Substitutions in a nanobody designed against a MADS-box protein

Target, a MADS-box domain-containing protein: KPGKKTRGRVRIKMEFIKDKVRRYTTFSKRKTGIMKKAYELAKLTGTQLMLLVASETGHVYTFATKKLKPMIESAEAKALIEACIS

Starting nanobody: QVQLVESGGGLVQAGGSLRLSCAVSGRLFSSSDLGWFRQAPGKEREFVATIGIPPDKTLYADSVKGRFTISRDTAKNMVFLQMNSLKIEDTALYYCAVSNSKYTPETGVESFKFYWGQGTQVTVSS

Backbone model:
């Protein structure tokens, strides 16, 4: 197997995943990873950041550092987010 | 499963008043933020009012402040919207909504999802 493909698995193509079960599993893993990276960046460097991930099932996941949390915390902010993604 | 049923809509003259009601599934009522939204034809759904848990904090859209009042009756699992000094611009389908939030301390992640009723029509005539 060439290069960094030593895991014995083909790299995932960057295209929409049609299989619903596989798509949801991929979403869960990738969402968890990006949220962890956001937390680490904020914790290690004191960076102010905000992350918003809306799933196809209508669940919204947010992470925000202290100074940015007011932008996503209120019921009005959540309503605006919902209006945009619905 | 969440069930929300709105009532109290109707036709009213400008300057008049109307009170909307929403019955909410018992389990979600006490643990969720409750609110009202509206959608006029051809427009996006917009926020009107919310009442939090515990019910000590309300928030209103600027367009309705001073005219609309959100309240709840926990014993009856009801949320209400009292609408006074109605304007033609208030004509819309009004939706009751519930949103619960979960916080994961290990990651600092918050998640939420909105659940909606079918809506009740409010029509304000000149």
């Amino acid at each position: 197997k060439p290069g960094k493909k030593t895991r014995g698995r083909v790299r995932i193509k960057m295209e929409f995943i049609k299989d619903k079960v596989r798509r949801y599993t991929t979403f869960s893993k990738r969402k968890t990873g990006i949220m962890k990276k956001a937390y680490e960046l904020a914790k290690l460097t004191g960076t102010q950041l905000m992350l918003l991930v809306a799933s196809e099932t209508g669940h919204v996941y947010t992470f925000a550092t202290k100074k940015l949390k007011p932008m996503i915390e209120s019921a009005e902010a959540k309503a605006l987010i919902e209006a945009c993604i619905s | 499963q969440v069930q929300l049923v709105e009532s109290g809509g109707g036709l009213v003259q400008a300057g008049g008043s109307l009170r909307l009601s929403c019955a909410v599934s018992g389990r979600l009522f006490s643990s969720s933020d409750l609110g009202w939204f509206r959608q006029a034809p051809g427009k996006e759904r917009e926020f009107v009012a919310t009442i939090g848990i515990p019910p000590d904090k309300t928030l209103y859209a600027d367009s309705v402040k001073g005219r609309f009042t959100i309240s709840r009756d926990t014993a009856k699992n009801m949320v209400f919207l009292q609408m006074n000094s109605l304007k033609i611009e208030d004509t819309a389908l009004y939706y009751c909504a519930v949103s619960n939030s979960k916080y994961t301390p290990e990651t600092g992640v918050e998640s939420f999802k909105f659940y909606w009723g079918q809506g009740t029509q409010v029509t304000v005539s000149s």

The site spans a target strand (Gly58 to Ala64), the helical surface from Ala75 to Glu82, and Met35 on another helix. The nanobody's CDR3 runs along the strand and pairs with its backbone, while CDR2 and framework side chains rest on the helical surface. Numbering is sequential along each chain and follows no antibody scheme.

All structures here are modelled, and every effect on binding is judged in silico by a score, with nothing measured. Each variant is built on and compared with the template, the best design so far. Substitutions are always in the nanobody.

1. Q: What does F112W, in the middle of the CDR3 contact stretch, do? A: It outperforms the starting design in silico and becomes the template. Like the phenylalanine, Trp112 hydrogen-bonds backbone to backbone with target Val60 and packs against target Val60, Lys78 and Ile81. The larger ring probably fills this space between strand and helix more completely. Nearby, nanobody Phe114 gains contact with target Ala79, while nanobody Val109 loses target Tyr61.

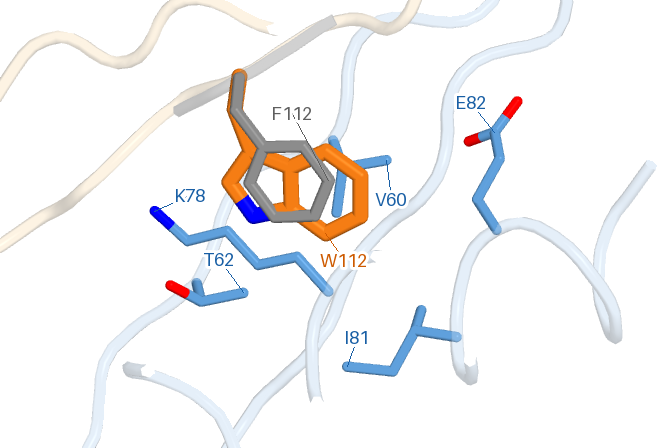
F112W beside target Val60, Lys78 and Ile81, with the old side chain gray, the new one orange and the target's residues blue. In every panel, a dashed line is a polar contact in that particular model; some don't hold up in repeat predictions, and the text doesn't count them.

2. Q: How does G108V+F114M fare in CDR3? A: It is inferior by the score, so the template stays. Nanobody Gly108 only grazes the target, whereas Val108 reaches target Tyr39 and Phe63. Met114, however, keeps only target Lys78 and Glu82, giving up Ala79. Losing the ring may outweigh the new packing, or valine may constrain the loop; the pair cannot tell us which.

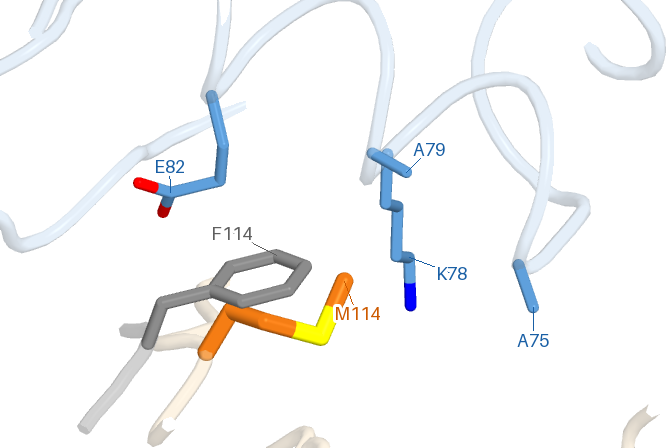
F114M with target Lys78, Ala79 and Glu82.

3. Q: What comes of S99N+G108M, both in CDR3? A: This variant is superior by the score, and both substitutions are carried forward. Nanobody Met108 settles against target Tyr39 and Phe63, aromatic partners that suit a flexible, nonpolar chain. Asn99 just brushes target Lys78, where serine has no lasting contact. Methionine looks the likelier contributor, though it is not tested alone.

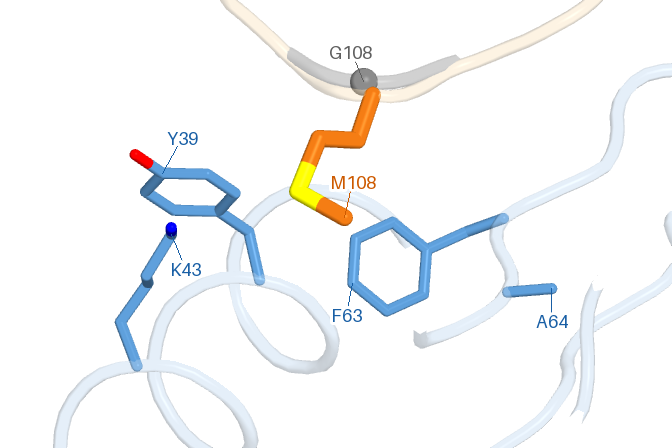
G108M with target Tyr39 and Phe63.

4. Q: What happens with D33E+E110K, in CDR1 and CDR3? A: It underperforms by a wide margin in silico and is dropped. Nanobody Lys110 keeps the backbone bond to target Thr62 but trades the salt bridge with target Lys78 for one with Glu73, coming close to the positive target Lys69. Nanobody Glu33 leaves target Ala75 and pairs with Lys78 instead. Charge repulsion may explain the decline, along with lost packing on target Glu76 and Ala79.

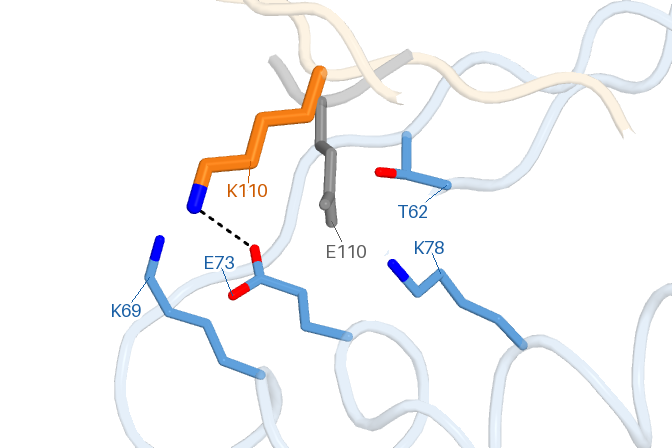
E110K among target Thr62, Lys69, Glu73 and Lys78.

5. Q: And S101D+F114G, toward the two ends of CDR3? A: The variant is far inferior by the score and is not kept. The model cannot place it reliably, so there are no new contacts to read. In the template, nanobody Ser101 hardly meets target Lys78, while Phe114 covers target Lys78, Ala79 and Glu82. Removing that ring is a plausible cause, but the aspartate may share the blame.

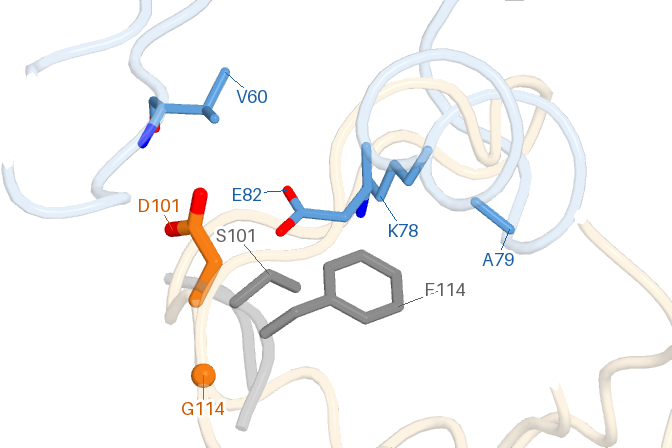
F114G and S101D laid onto the template's pose, near target Lys78, Ala79 and Glu82.

6. Q: Where does E110L+F114Y leave CDR3? A: About level with the template in silico, so neither substitution is adopted. Nanobody Leu110 retains backbone bonding to target Thr62 and packs on Glu73. Its predecessor's salt bridge to target Lys78 is gone, but nanobody Asp33 forms one. Tyr114 touches the same residues as phenylalanine. An acid at 110 therefore seems dispensable in this combination.

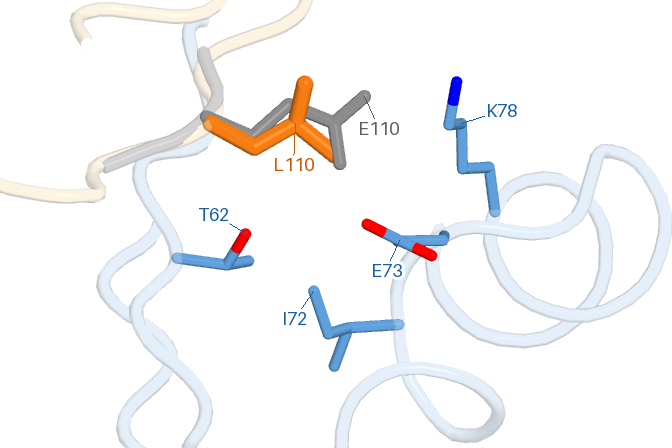
E110L with target Thr62, Glu73 and Lys78.

7. Q: What if CDR3 carries V109W+W112L? A: It heavily underperforms the template in silico and is set aside. No dependable pose emerges. The template has nanobody Val109 on target Met35 and Trp112 between target Val60, Lys78 and Ile81. Leucine may underfill that space, the new tryptophan may crowd its neighbours, or both.

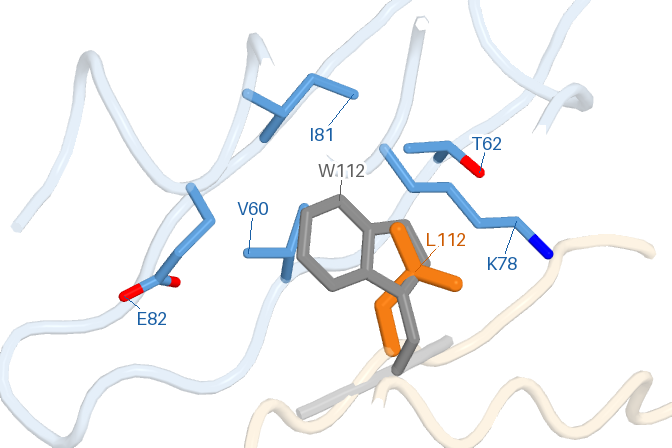
W112L with target Val60, Lys78 and Ile81.

8. Q: How does L59R+F114E, in CDR2 and CDR3, compare? A: The score is essentially unchanged, and the template stands. Nanobody Arg59 turns leucine's packing on target Glu76 into a salt bridge. Glu114 touches only target Glu82, losing Lys78 and Ala79. A gain and a loss may cancel here, but a ring at 114 is evidently not required to hold the modelled pose.

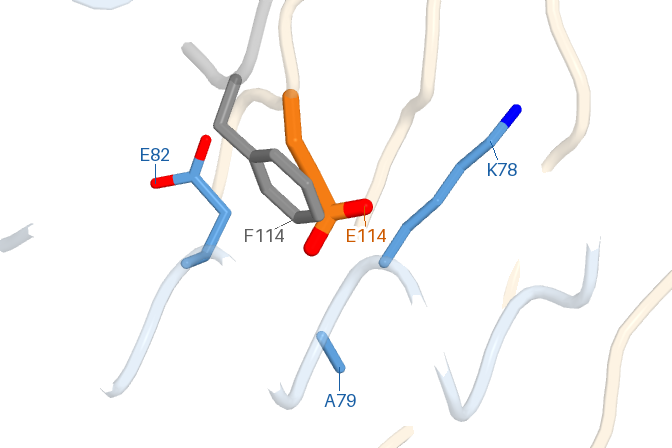
F114E with target Lys78, Ala79 and Glu82.

9. Q: What is the effect of M108S+F114L in CDR3? A: It roughly ties with the template in silico and is not carried forward. Nanobody Ser108 keeps target Phe63 but loses Tyr39, and Leu114 keeps target Ala79 and Glu82 but loses Lys78. Framework Trp116 now packs on target Ala79 and hydrogen-bonds to Glu82, perhaps compensating. The tie cautions against giving Met108 too much credit.

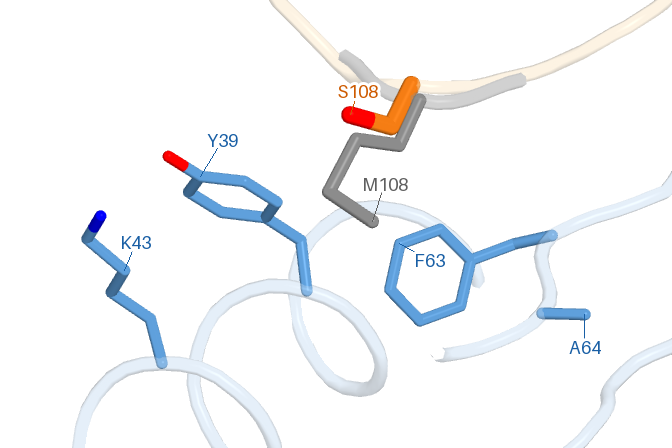
M108S with target Tyr39 and Phe63.

10. Q: What follows from T50K+V109W, in CDR2 and CDR3? A: The pair is inferior by the score and is discarded. Nanobody Lys50 all but loses threonine's contact with target Ala75, a small nonpolar partner for a long, charged chain. Trp109 reaches only target Met35, as valine does, and nanobody Phe114 slips off target Ala79. The pose survives Trp109 here, which points toward W112L as the greater problem in variant 7.

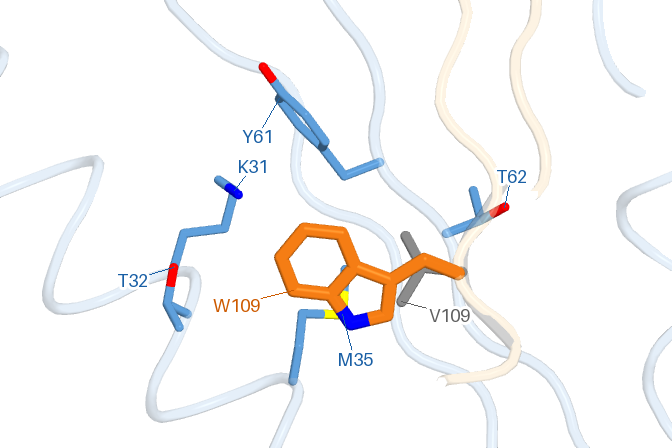
V109W with target Met35, Tyr61 and Thr62.

11. Q: What about V109I alone, in CDR3? A: It neither outperforms nor underperforms in silico, so valine stays. Nanobody Ile109 rests on target Met35 just as valine does, and nanobody Trp112 adds contact with target Thr62. The extra carbon appears to fit without adding much.

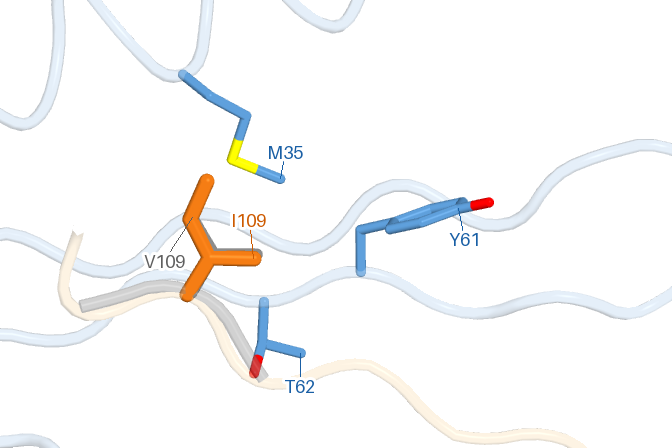
V109I with target Met35, Tyr61 and Thr62.

12. Q: How do the CDR3 neighbours K113H+F114V do? A: By the score they are greatly inferior, and the template is retained. The variant's placement is too uncertain to yield contacts. In the template, nanobody Lys113 lies along target Gly58 and His59 and hydrogen-bonds to the backbone of Thr57. Histidine may be unable to make that reach, while valine offers the target helix less surface than phenylalanine. Either could matter.

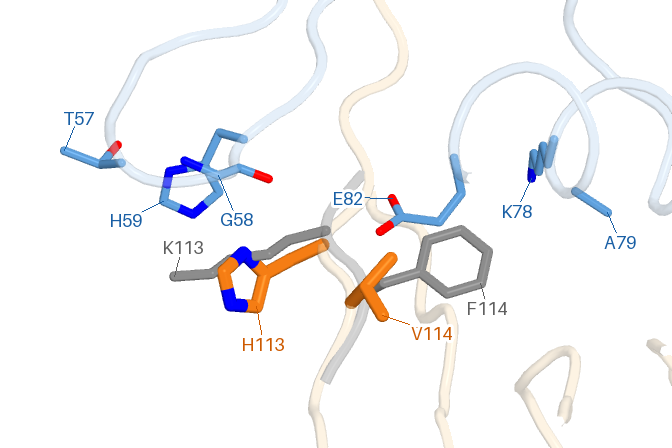
K113H and F114V with target Thr57, Gly58, His59, Ala79 and Glu82.

13. Q: What does L59F+F114Y bring to CDR2 and CDR3? A: It outperforms the template by a large margin in silico and replaces it. Nanobody Phe59 keeps target Glu76 and extends to the nonpolar Leu80. Tyr114 gives up target Lys78, still packs on Ala79 and Glu82, and adds a hydrogen bond to the Ala79 backbone. Nanobody Thr50 also reaches Ala79, although Phe47 leaves Glu76. Since Tyr114 brings no net gain in variant 6, Phe59 or the combination may be responsible.

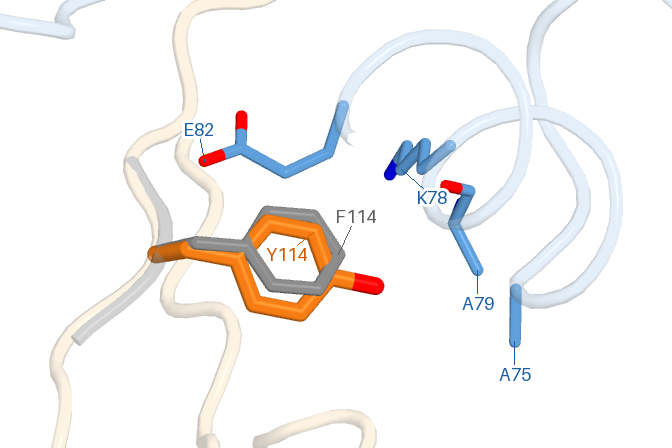
F114Y with target Lys78, Ala79 and Glu82.

14. Q: What results from F59N+M108Q, in CDR2 and CDR3? A: The variant underperforms in silico, leaving the template in place. Nanobody Asn59 keeps target Glu76 but loses Leu80, while Gln108 keeps methionine's partners, target Tyr39 and Phe63. Nanobody Thr50 loses target Ala79, and Tyr114 loses its hydrogen bond. This suggests that Phe59 helps seat the nanobody on the helix, though glutamine's polarity could also cost something.

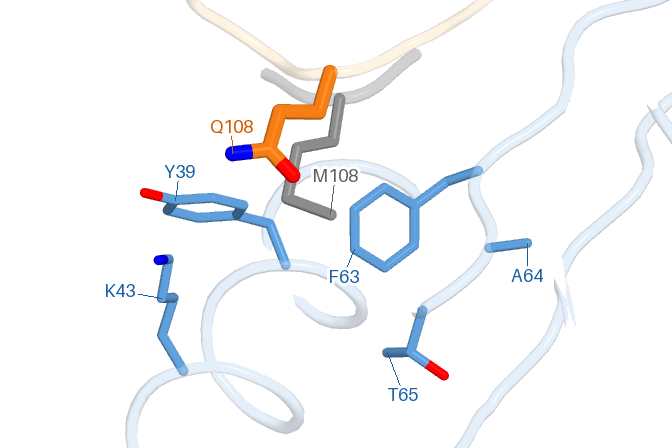
M108Q with target Tyr39 and Phe63.

15. Q: How does E106Y, at the CDR3 edge of the interface, perform? A: It is inferior by the score and is not adopted. Nanobody Glu106 only skims target Tyr39, and Tyr106 finds no persistent partner. The contacts do not explain the decline.

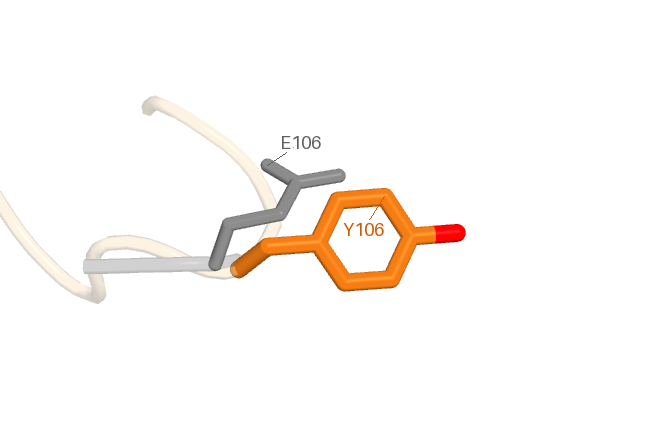
E106Y, with no target residue close enough to be drawn.

16. Q: What does W112K do in CDR3? A: It underperforms severely in silico, so tryptophan remains. The model finds no trustworthy pose. Lysine would put a positive charge beside the nonpolar target Val60 and Ile81 and the like-charged Lys78. As a lone substitution, this is the clearest sign that nanobody position 112 needs a large, nonpolar ring.

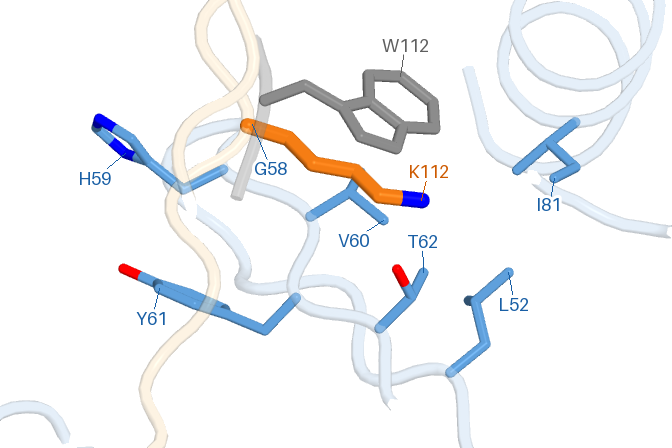
W112K laid onto the template's pose, near target Val60, Thr62 and Ile81.

17. Q: What happens with G52L+S101Y, in CDR2 and CDR3? A: The score marks it as far inferior, and the template holds. Nanobody Gly52 and Ser101 lightly touch target Ala75 and Lys78 respectively, and neither larger replacement makes a stable contact. Nanobody Thr50 loses target Ala79 and Phe59 loses Leu80, although Trp116 gains a hydrogen bond to target Glu82. The added bulk may shift the loops away from the helix.

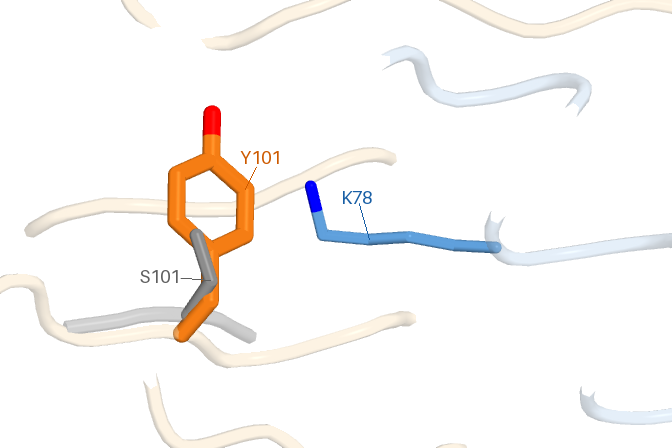
S101Y with target Lys78.

The best design overall is variant 13, carrying L59F+S99N+G108M+F112W+F114Y. It far outperforms the starting nanobody in silico, and its interface is predicted with confidence.

Final sequence: QVQLVESGGGLVQAGGSLRLSCAVSGRLFSSSDLGWFRQAPGKEREFVATIGIPPDKTFYADSVKGRFTISRDTAKNMVFLQMNSLKIEDTALYYCAVNNSKYTPETMVESWKYYWGQGTQVTVSS

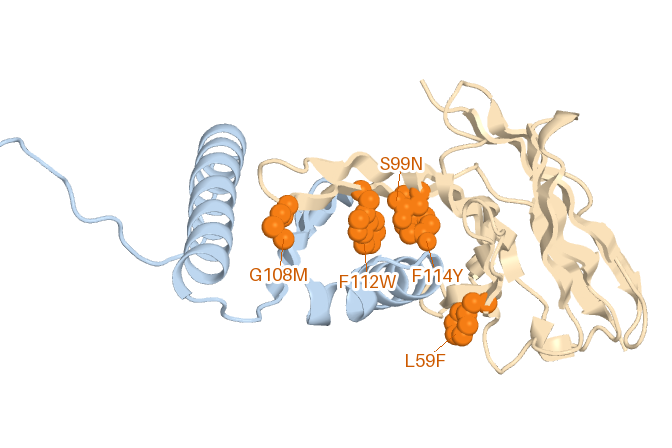
The final complex, with the target pale blue, the nanobody pale orange and the side chains that differ from the start as orange spheres.

What does this target want from a binder? The predictions favor a CDR3 that pairs its backbone with target Val60 and Thr62 and sets tryptophan at 112 against target Val60, Lys78 and Ile81. On the helix they favor aromatic residues: Phe59 reaching target Leu80, together with Tyr114 on target Ala79 and Glu82, supported by nanobody Thr50, Phe37, Phe47 and Trp116. Valine or isoleucine serves at 109 against target Met35, and Lys113 is worth keeping for its reach to target Thr57. Methionine at 108 suits target Tyr39 and Phe63, and Glu110 pairs with target Lys78, though both appear replaceable.

The predictions disfavor lysine at 112 and tyrosine at 106. On the weaker evidence of paired substitutions, they also discourage leucine at 112, lysine at 50 or 110, glycine or valine at 114, and added bulk at 52, 101 or 109.